# Reading a Designed Interface on a Cubilin CUB Domain

An arginine stood out on this target surface: a long, positively charged side chain that four different residues of the starting binder touched. The target was a CUB domain of rat cubilin, a large endocytic receptor built from many such domains. The binder was a minibinder of 63 residues.

Target sequence: CGGTYNATSTPQNASSPHLSNIGRPYSTCTWVIAAPPQQQVQITVWDLQLPSQDCSQSYLELQDSVQTGGNRVTQFCGANYTTLPVFYSSMSTAVVVFKSGVLNRNSQVQFSYQIA

Starting binder sequence: LRRRIKGTTRLRLPAPAGTTLRLRRRDAPGPVTLFHFPEPTPNFGIVFKDADPDDDYELERIQ

Predicted structure:
Amino acid sequence: CGGTYNATSTPQNASSPHLSNIGRPYSTCTWVIAAPPQQQVQITVWDLQLPSQDCSQSYLELQDSVQTGGNRVTQFCGANYTTLPVFYSSMSTAVVVFKSGVLNRNSQVQFSYQIA
Amino acid sequence: LRRRIKGTTRLRLPAPAGTTLRLRRRDAPGPVTLFHFPEPTPNFGIVFKDADPDDDYELERIQ
């Protein structure tokens, strides 16, 4: 799951694997989303299921590269999320990290990405 | 709302529909990260993690 993807002007969808029976413990998916130079990435998370309250075991992270090479990291965990904000990166690259917990059959992320 | 972000910072906040939050470096100009809430989120929890412990950021509601 995950990989490197190019954002376009048309929304593209990505999702964690659908695990109808048993998921793998501590699975991590990483999506690297790149827009053309001088343009930014818009990410809309429209489904986020995090069954564990333990932030060390399950979370969604949005990572934003900054001009000096550092990353701004925003993590969602520890509660039920029925809606999330629309995320706009500061530069042309954003990273989505989804980690599922030990009992991950109810863990899910679905999001779209596009040029902002 | 205006909140300094240093190190690992955990927030819980209400975000009415239409809220926009801006995350920017506090002591320098530069690119900003935006979070826009199209729907009401009355008990939103968020954790900012520090990629550089010397960085000093500000989260501000601009809408």
């Amino acid at each position: 799951c995950g990989g490197t993807y190019n954002a376009t002007s048309t929304p593209q969808n990505a999702s964690s694997p659908h695990l109808s029976n048993i998921g793998r413990p501590y699975s991590t998916c990483t999506w690297v989303i790149a827009a053309p130079p001088q343009q930014q990435v818009q990410i809309t998370v429209w489904d986020l299921q995090l069954p564990s309250q333990d932030c060390s075991q399950s979370y969604l992270e949005l990572q934003d590269s900054v001009q000096t090479g550092g990353n701004r990291v925003t993590q969602f965990c520890g509660a039920n999320y029925t809606t999330l904000p629309v995320f706009y990166s500061s530069m042309s690259t954003a990273v989505v990290v989804f980690k599922s917990g030990v009992l991950n059959r109810n863990s899910q992320v679905q999001f779209s990405y596009q040029i902002a | 709302l205006r909140r300094r972000i240093k190190g690992t910072t955990r927030l819980r906040l209400p975000a009415p529909a239409g809220t926009t939050l801006r995350l920017r470096r506090r002591d320098a100009p530069g690119p900003v990260t935006l979070f826009h809430f199209p729907e009401p989120t009355p008990n939103f929890g968020i954790v900012f993690k520090d990629a550089d412990p010397d960085d000093d950021y500000e989260l501000e509601r601009i809408q």

That arginine was the target's Arg72. Binder residues Leu23, Pro31, Thr33 and Tyr57 all met it. Close by lay acidic Glu61 and Asp64, also on the target, and beyond them a more hydrophobic area that included the target's Phe76, Pro85, Val86, Phe87 and Tyr88. Two binder strands, around residues 33 to 37 and 44 to 49, ran across this surface and paired with target strands through their backbones.

Both the structures and the changes in binding described here were computed by a model judging predicted interfaces; nothing was measured. Whether any of these designs really binds is unknown.

Each mutant was built from the parent, meaning the best design so far, and replaced it only if it was predicted to bind better. In every edit, the substituted residue belongs to the binder.

## 1. Lys49Glu

The substitution was Lys49Glu, and this mutant far underperformed the parent in silico. Lys49, on a binder strand, had formed a salt bridge with the target's Glu61, while its backbone paired with Val73 and its side chain packed there too. Glutamate reversed the charge, so it probably repelled Glu61. The mutant's own contacts could not be modelled reliably. The parent stayed unchanged.

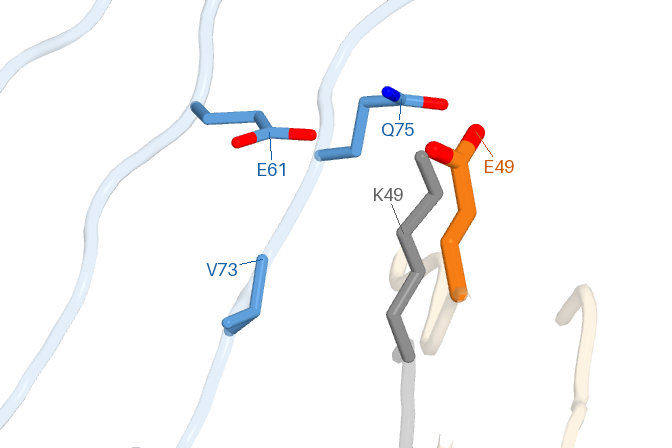
This close-up shows Lys49Glu laid onto the parent's pose, with the old side chain in gray, the new one in orange and the target's Glu61, Val73 and Gln75 in blue. The close-ups each come from a single predicted structure, whose polar contacts are dashed; only those that persist from model to model count as bonds in the text.

## 2. Phe35Trp

Here Phe35 became tryptophan, and predicted binding was weaker than the parent's. Phe35 sat mid-strand and packed against the target's Thr74, Pro85 and Phe87. Tryptophan is also aromatic but larger, so the likeliest problem was bulk, although the model gave no dependable contacts for Trp35. Phe35 was retained.

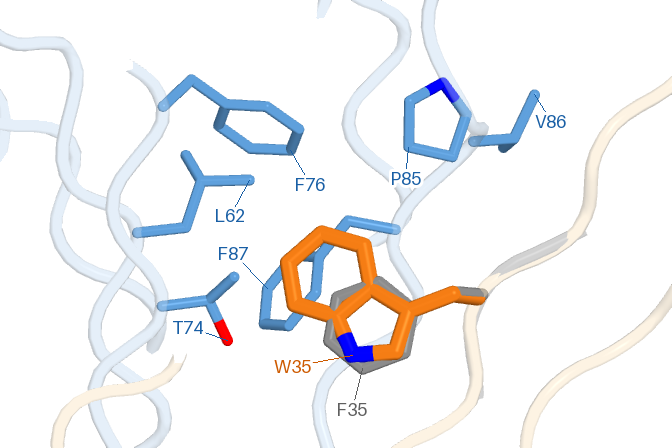
This close-up shows Phe35Trp near the target's Thr74, Phe76, Pro85 and Phe87.

## 3. Val32Phe, Thr33Lys and Tyr57Asp

Three substitutions came together: Val32Phe, Thr33Lys and Tyr57Asp. The combination was predicted to impair binding severely. In the parent, Val32 made only light contact with the target, Thr33 hydrogen-bonded to Asp64 and Arg72 and packed on Phe87, and Tyr57 packed on Arg72. Lysine at 33 may have been repelled by Arg72, since both are positively charged. No trustworthy contacts were available for the new residues, and the three effects could not be separated. None was carried forward.

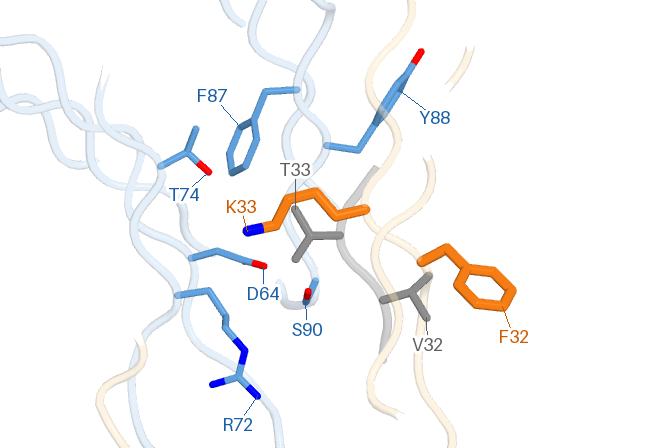
This close-up shows Thr33Lys and Val32Phe beside the target's Asp64, Arg72, Phe87 and Ser90.

## 4. Thr33Ser, Phe48Tyr and Lys49Glu

This mutant combined Thr33Ser, Phe48Tyr and Lys49Glu, and it was computed to be far less favorable than the parent. Lys49Glu had already been predicted to be very damaging alone, so the same charge clash with Glu61 may account for much of the result. That left the other two unresolved. Thr33 had hydrogen-bonded to Asp64 and Arg72, and Phe48 had only grazed Val73 and Thr74. The parent still stood.

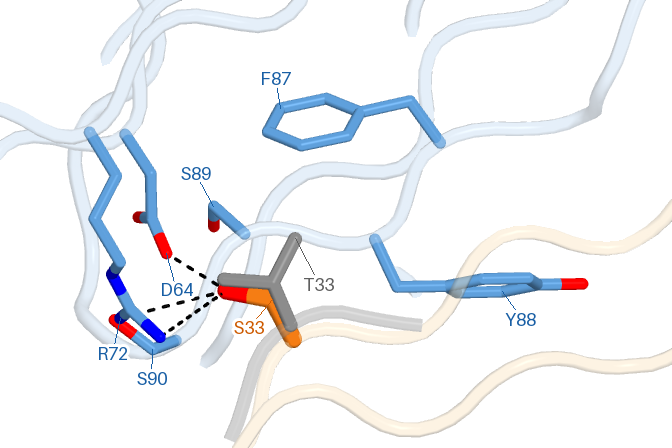
This close-up shows Thr33Ser near the target's Asp64, Arg72 and Phe87.

## 5. Leu34Asp

With the single substitution Leu34Asp, the mutant was predicted to bind more weakly than the parent. Leu34 paired with the target's Tyr88 backbone to backbone, and its side chain packed on the same residue. Aspartate is charged and shorter, so it was probably a poor replacement for that hydrophobic packing. Its own contacts remained uncertain, and leucine was kept.

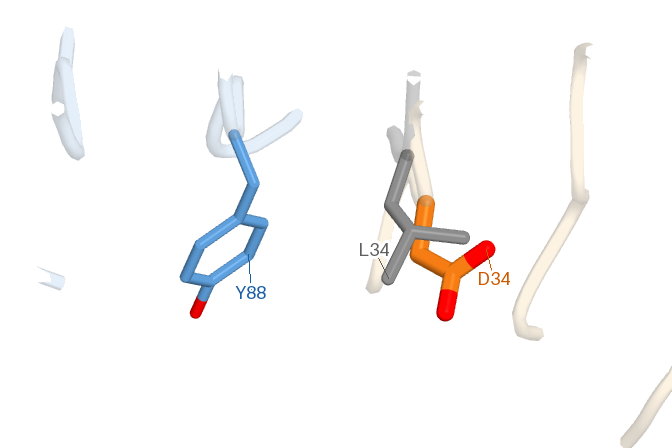
This close-up shows Leu34Asp laid onto the parent's pose, facing the target's Tyr88.

## 6. Phe44Leu

Phe44Leu was tested alone, and it underperformed the parent in silico. Phe44 had packed against the target's Phe76 and Pro85 from its strand. Leucine is also hydrophobic, and no reliable placement was predicted for it, so the contacts did not explain the drop. The parent kept Phe44.

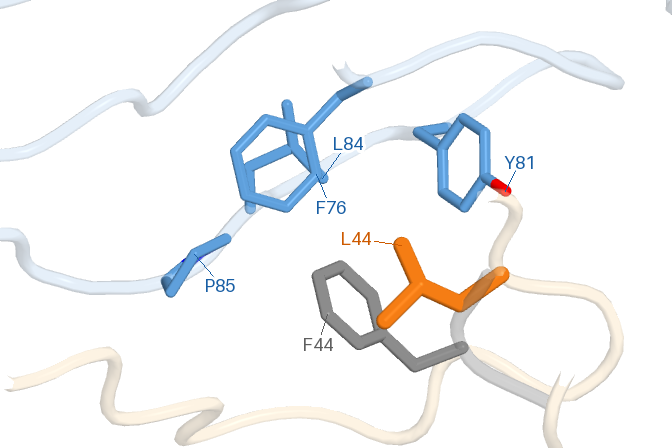
This close-up shows Phe44Leu near the target's Phe76, Tyr81 and Pro85.

## 7. Phe44Ile

The substitution was Phe44Ile, and predicted binding was stronger than the parent's. Ile44 itself made no lasting contact with the target, so its former packing on Phe76 and Pro85 disappeared. Elsewhere, Pro31 exchanged packing on Ser90 for packing on Val66, Phe35 reached Phe76, and Phe48 packed on Thr74. Against that, Thr41 lost its hydrogen bond to Thr83, and Lys49 its salt bridge with Glu61. This mixed balance did not clearly explain the gain. Ile44 was carried forward in the new parent.

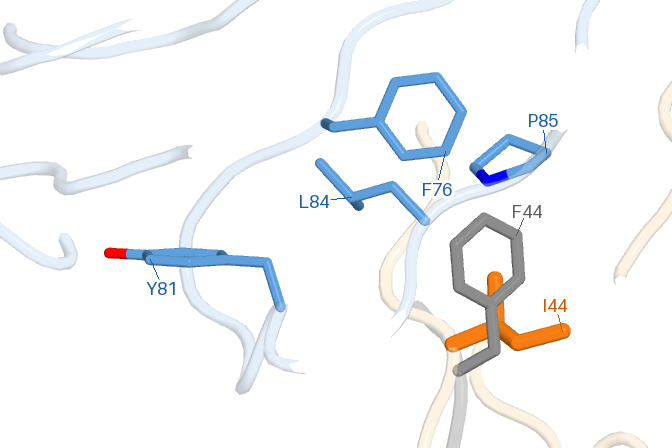
This close-up shows Phe44Ile near the target's Phe76, Tyr81 and Pro85.

## 8. Phe35Glu, His36Gln and Lys49Arg

Phe35Glu, His36Gln and Lys49Arg were introduced together, and the mutant was predicted to bind far more weakly. In the new parent, Phe35 packed on Thr74, Phe76 and Phe87, His36 paired with Val86 through its backbone, and Lys49 paired with Val73 while packing on Val73 and Gln75. A charged glutamate probably suited the two target phenylalanines badly. The contributions of His36Gln and Lys49Arg could not be isolated, and the contacts after substitution were unclear. All three were dropped.

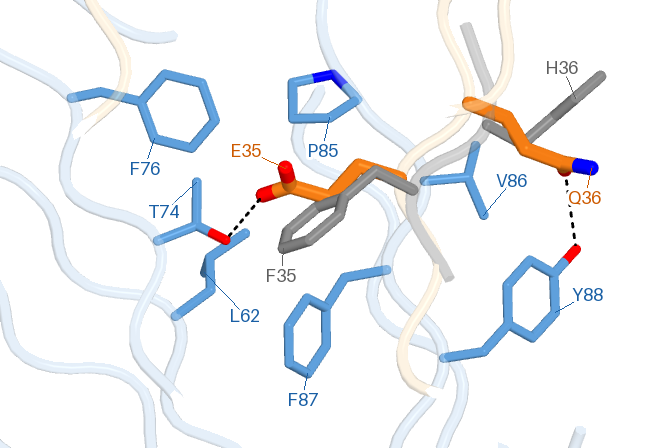
This close-up shows Phe35Glu and His36Gln near the target's Thr74, Phe76, Val86 and Phe87.

## 9. Leu23Ile, Phe37Ser and Glu39Phe

This mutant carried Leu23Ile, Phe37Ser and Glu39Phe, and in silico it fell far short of the parent. Leu23 had packed on Arg72 and hydrogen-bonded to it through its own backbone. Phe37 had packed on Pro85, and Glu39, in a loop, on Thr83. Serine is small and polar, so packing on Pro85 was probably reduced. How much each substitution contributed stayed unknown, and the parent was retained.

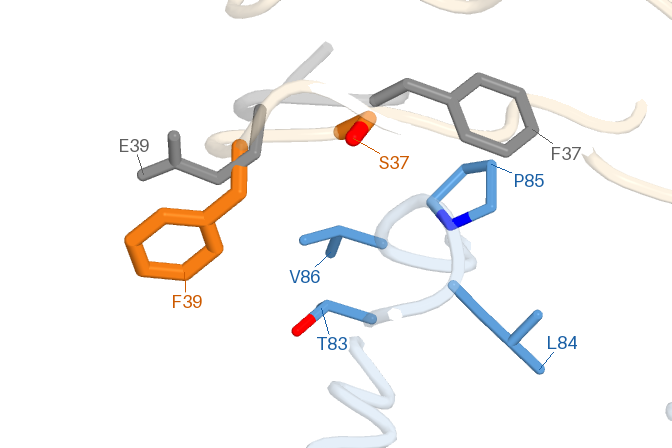
This close-up shows Phe37Ser and Glu39Phe near the target's Thr83, Pro85 and Val86.

## 10. Arg25Glu, Pro31Val and Pro40Gly

The three substitutions were Arg25Glu, Pro31Val and Pro40Gly; together they were computed to be strongly unfavorable. Pro31 had packed on Val66 and Met91, and its backbone had hydrogen-bonded to Arg72. Arg25 had only brushed Arg72, and Pro40 had only brushed Thr83. A glutamate near Arg72 might have been expected to help, so simple charge matching did not explain the result. Nothing was carried forward.

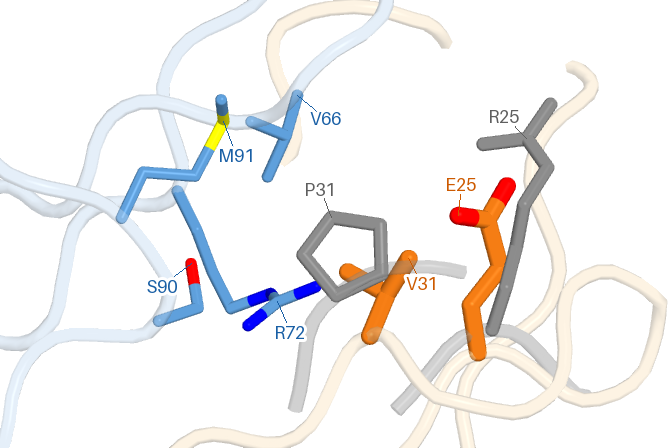
This close-up shows Pro31Val and Arg25Glu near the target's Val66, Arg72 and Met91.

## 11. Leu34Met, Phe37Ile and Ile46Asn

Leu34Met, Phe37Ile and Ile46Asn formed the next mutant, which was predicted to impair binding greatly. Leu34 had paired with and packed on Tyr88, Phe37 had packed on Pro85, and Ile46 on Phe76. Asparagine is polar, so it was probably the least suitable of the three newcomers for its hydrophobic neighbor. The test did not separate them, and the parent was unchanged.

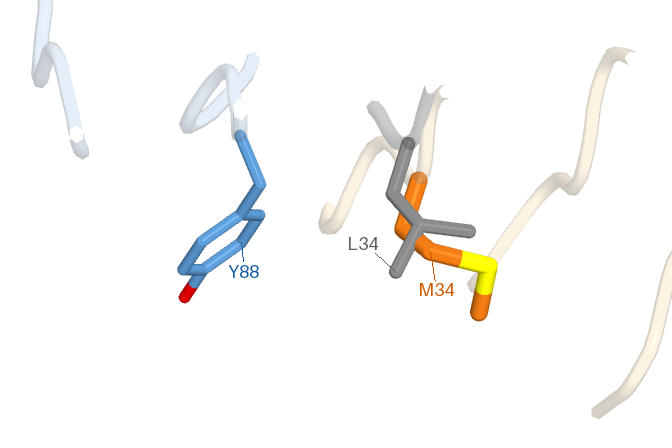
This close-up shows Leu34Met laid onto the parent's pose, facing the target's Tyr88.

## 12. His36Tyr, Glu39Lys and Glu58Val

Next came His36Tyr, Glu39Lys and Glu58Val, and this mutant far outperformed the parent in silico. Tyr36 kept the backbone pairing with Val86 and added side-chain packing on it, plausibly because tyrosine offers a larger aromatic surface. Lys39 packed on Thr83 as glutamate had, and residue 58 made no lasting contact before or after. Lys49 regained its salt bridge with Glu61, while Phe35 lost its packing on Phe76. The gain belonged to the set, not demonstrably to Tyr36. All three substitutions joined Ile44 in the parent.

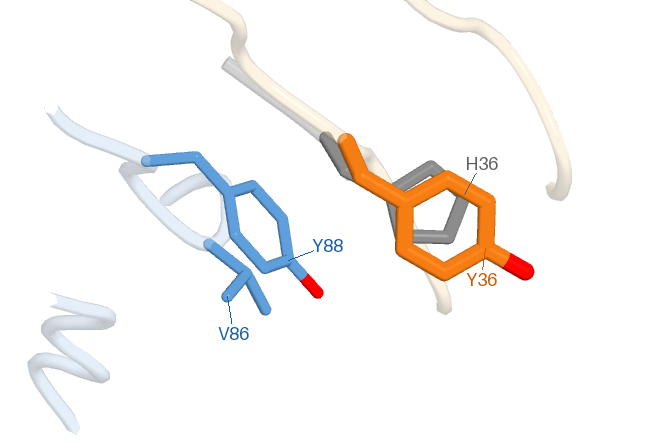
This close-up shows His36Tyr near the target's Val86 and Tyr88.

## 13. Arg25Ala, Val32Glu and Phe48Ala

Arg25Ala, Val32Glu and Phe48Ala were combined, and predicted binding was far weaker than the parent's. Ala48 lost the packing on Thr74 and only grazed Val73. Residue 25 touched Arg72 lightly in both versions, and Glu32 stayed lightly in contact with Asp64, Arg72 and Ser90. New contacts appeared elsewhere, from Phe35 to Phe76 and between the backbones of Gly45 and Cys77, yet they did not rescue the prediction. Repulsion between Glu32 and the target's acidic Asp64 may have contributed. The parent was kept.

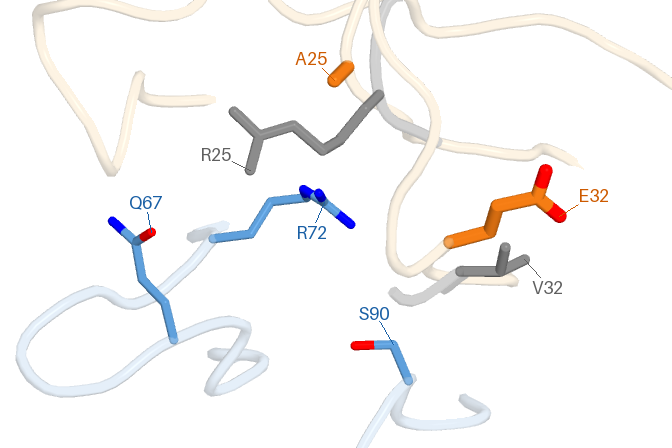
This close-up shows Val32Glu and Arg25Ala near the target's Arg72 and Ser90.

## 14. Val32Glu, Phe48Leu and Lys49Leu

In this mutant, Val32Glu, Phe48Leu and Lys49Leu were made together, with a predicted result far below the parent's. Lys49 had held its salt bridge with Glu61 alongside its pairing and packing on Val73, and Phe48 had packed on Thr74. Leucine has no charge, so it could not have maintained the salt bridge, which was a plausible part of the loss. The modelled contacts were too uncertain to say more, and the parent remained.

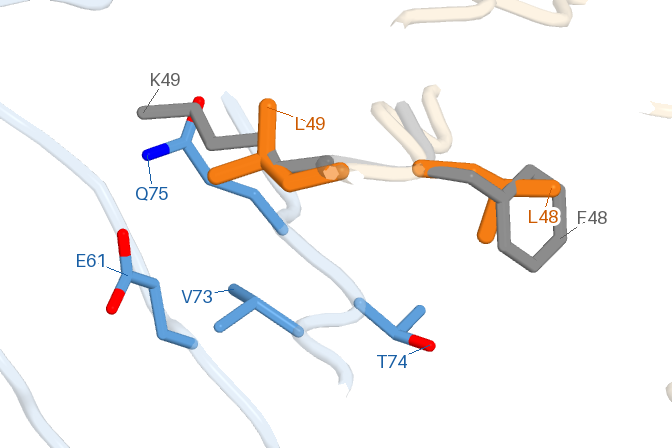
This close-up shows Lys49Leu and Phe48Leu near the target's Glu61, Val73 and Thr74.

## 15. Arg10Ile, Lys49Tyr and Ala51Gln

The substitutions were Arg10Ile, Lys49Tyr and Ala51Gln, and the mutant was predicted to bind far more weakly. Yet several contacts grew. Tyr49 kept its pairing and packing with Val73 and added packing and a hydrogen bond to Gln75. Gln51 paired with Asn71 and packed on Asn71 and Val73. What vanished was the salt bridge to Glu61, along with Arg10's light touch on Cys55. Losing the positive charge at 49 may have outweighed the additions. None was adopted.

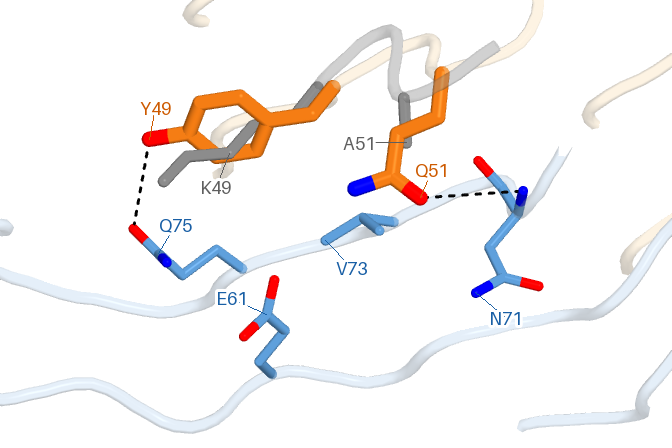
This close-up shows Lys49Tyr and Ala51Gln near the target's Glu61, Asn71, Val73 and Gln75.

## 16. Arg10His, Phe48Val and Asp52Lys

Arg10His, Phe48Val and Asp52Lys were tried as a group, which was computed to be far less favorable than the parent. Phe48 had packed on Thr74, whereas Arg10 and Asp52 had made only slight contact, with Cys55 and Gln67 respectively. Such modest contacts did not explain so large a drop, and the new ones were not reliably predicted. The parent was unaltered.

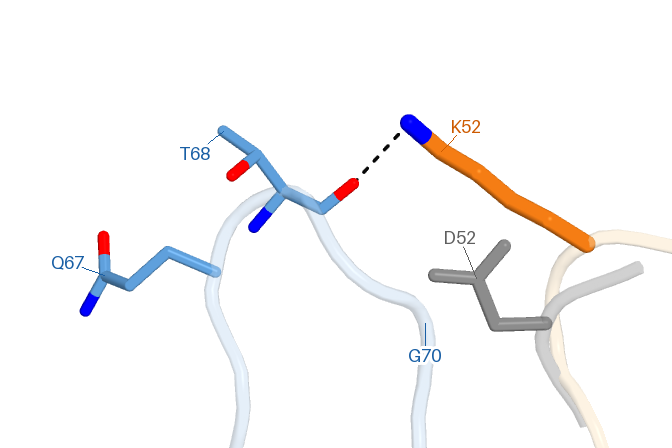
This close-up shows Asp52Lys near the target's Gln67, Thr68 and Gly70.

## 17. Val32Glu, Leu34Pro and Asp55Tyr

With Val32Glu, Leu34Pro and Asp55Tyr in place, the mutant underperformed the parent in silico by a large margin. Leu34 had paired with Tyr88 through its backbone and packed on it. Proline usually disrupts strand pairing, so it may have weakened this edge. Val32 had made light contacts and Asp55 no steady one, but their separate effects were not tested. Leu34 stayed in the parent.

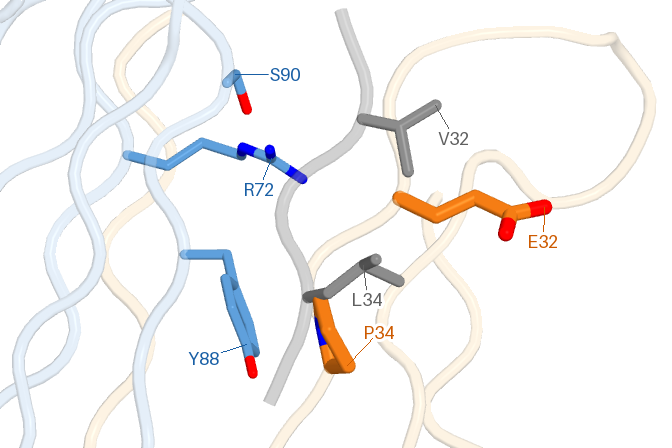
This close-up shows Leu34Pro and Val32Glu near the target's Arg72, Tyr88 and Ser90.

## 18. Ile44Phe, Phe48Val and Asp56Glu

Ile44Phe, Phe48Val and Asp56Glu were made together, and the mutant was predicted to bind more tightly than the parent. Phe44, the starting residue restored, packed on Phe76 and Pro85, where Ile44 had packed on Phe76 and Tyr81. Val48 gave up packing on Thr74 for light contact with Val73 and Thr74, and residue 56 stayed clear of the target. Arg10 gained a side-chain hydrogen bond to the backbone of Cys77, and Ile46 gained packing on Thr74. These additions may have helped, but no single substitution could be credited. All three entered the parent.

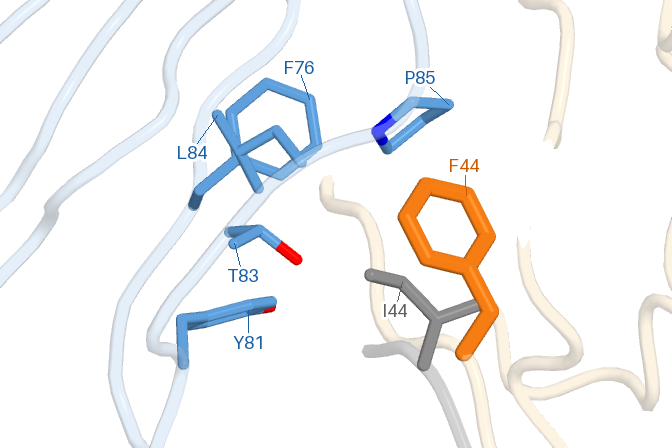
This close-up shows Ile44Phe near the target's Phe76, Tyr81 and Pro85.

## 19. Arg24Gln

Arg24Gln was a single substitution, and it was predicted to impair binding severely. Both arginine and glutamine touched the target's Arg72 only lightly, so the contacts did not explain the size of the effect. The clear chemical change was the loss of a positive charge, but why that charge should help beside another arginine remained open. Arg24 was kept.

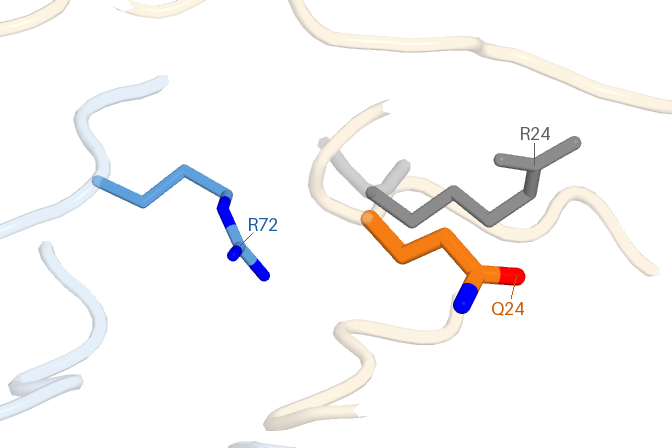
This close-up shows Arg24Gln near the target's Arg72.

## The best design and what this target wants

The overall best design was the parent established by mutant 18. It differed from the start by His36Tyr, Glu39Lys, Phe48Val, Asp56Glu and Glu58Val, with phenylalanine back at position 44, and its predicted binding was far stronger than the starting design's.

Best binder sequence: LRRRIKGTTRLRLPAPAGTTLRLRRRDAPGPVTLFYFPKPTPNFGIVVKDADPDDEYVLERIQ

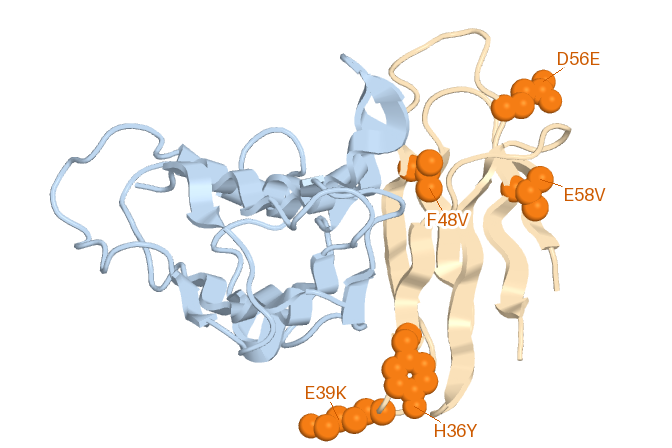
This view shows the whole final complex, with the target in pale blue, the binder in pale orange and the side chains that differ from the start as orange spheres.

The predictions favored a positive side chain at binder position 49, facing the target's Glu61. Glutamate there was very unfavorable alone. Arginine, leucine and tyrosine appeared only in unfavorable groups, so arginine in particular was never judged fairly.

Along the other central strand, the predictions favored phenylalanine at 35 and leucine at 34. Tryptophan at 35 and aspartate at 34 were each unfavorable alone. Tyrosine at 36 added packing on Val86, but it arrived with two other substitutions. Hydrophobic residues at 37 and 46 fitted the modelled surface, though both were changed only in groups.

Position 44 depended on context. Isoleucine improved on phenylalanine in the starting design, leucine did not, and phenylalanine later returned within a favorable group. Position 48 was similarly unsettled, since valine appeared in one unfavorable group and one favorable one.

Around the target's Arg72, the final model kept Leu23, Pro31, Thr33 and Tyr57, combining packing with hydrogen bonds. Arg24 was also favored, for reasons the contacts did not reveal. Glutamate at 32 appeared only in strongly unfavorable groups, so it was a doubtful choice, not a proven fault.

In short, the predictions favored a positive charge opposite Glu61, hydrophobic and aromatic side chains across the surface from Phe76 to Tyr88, and intact strand pairing. They advised against an acidic residue at 49 or 34, and against assuming that more contacts meant stronger predicted binding.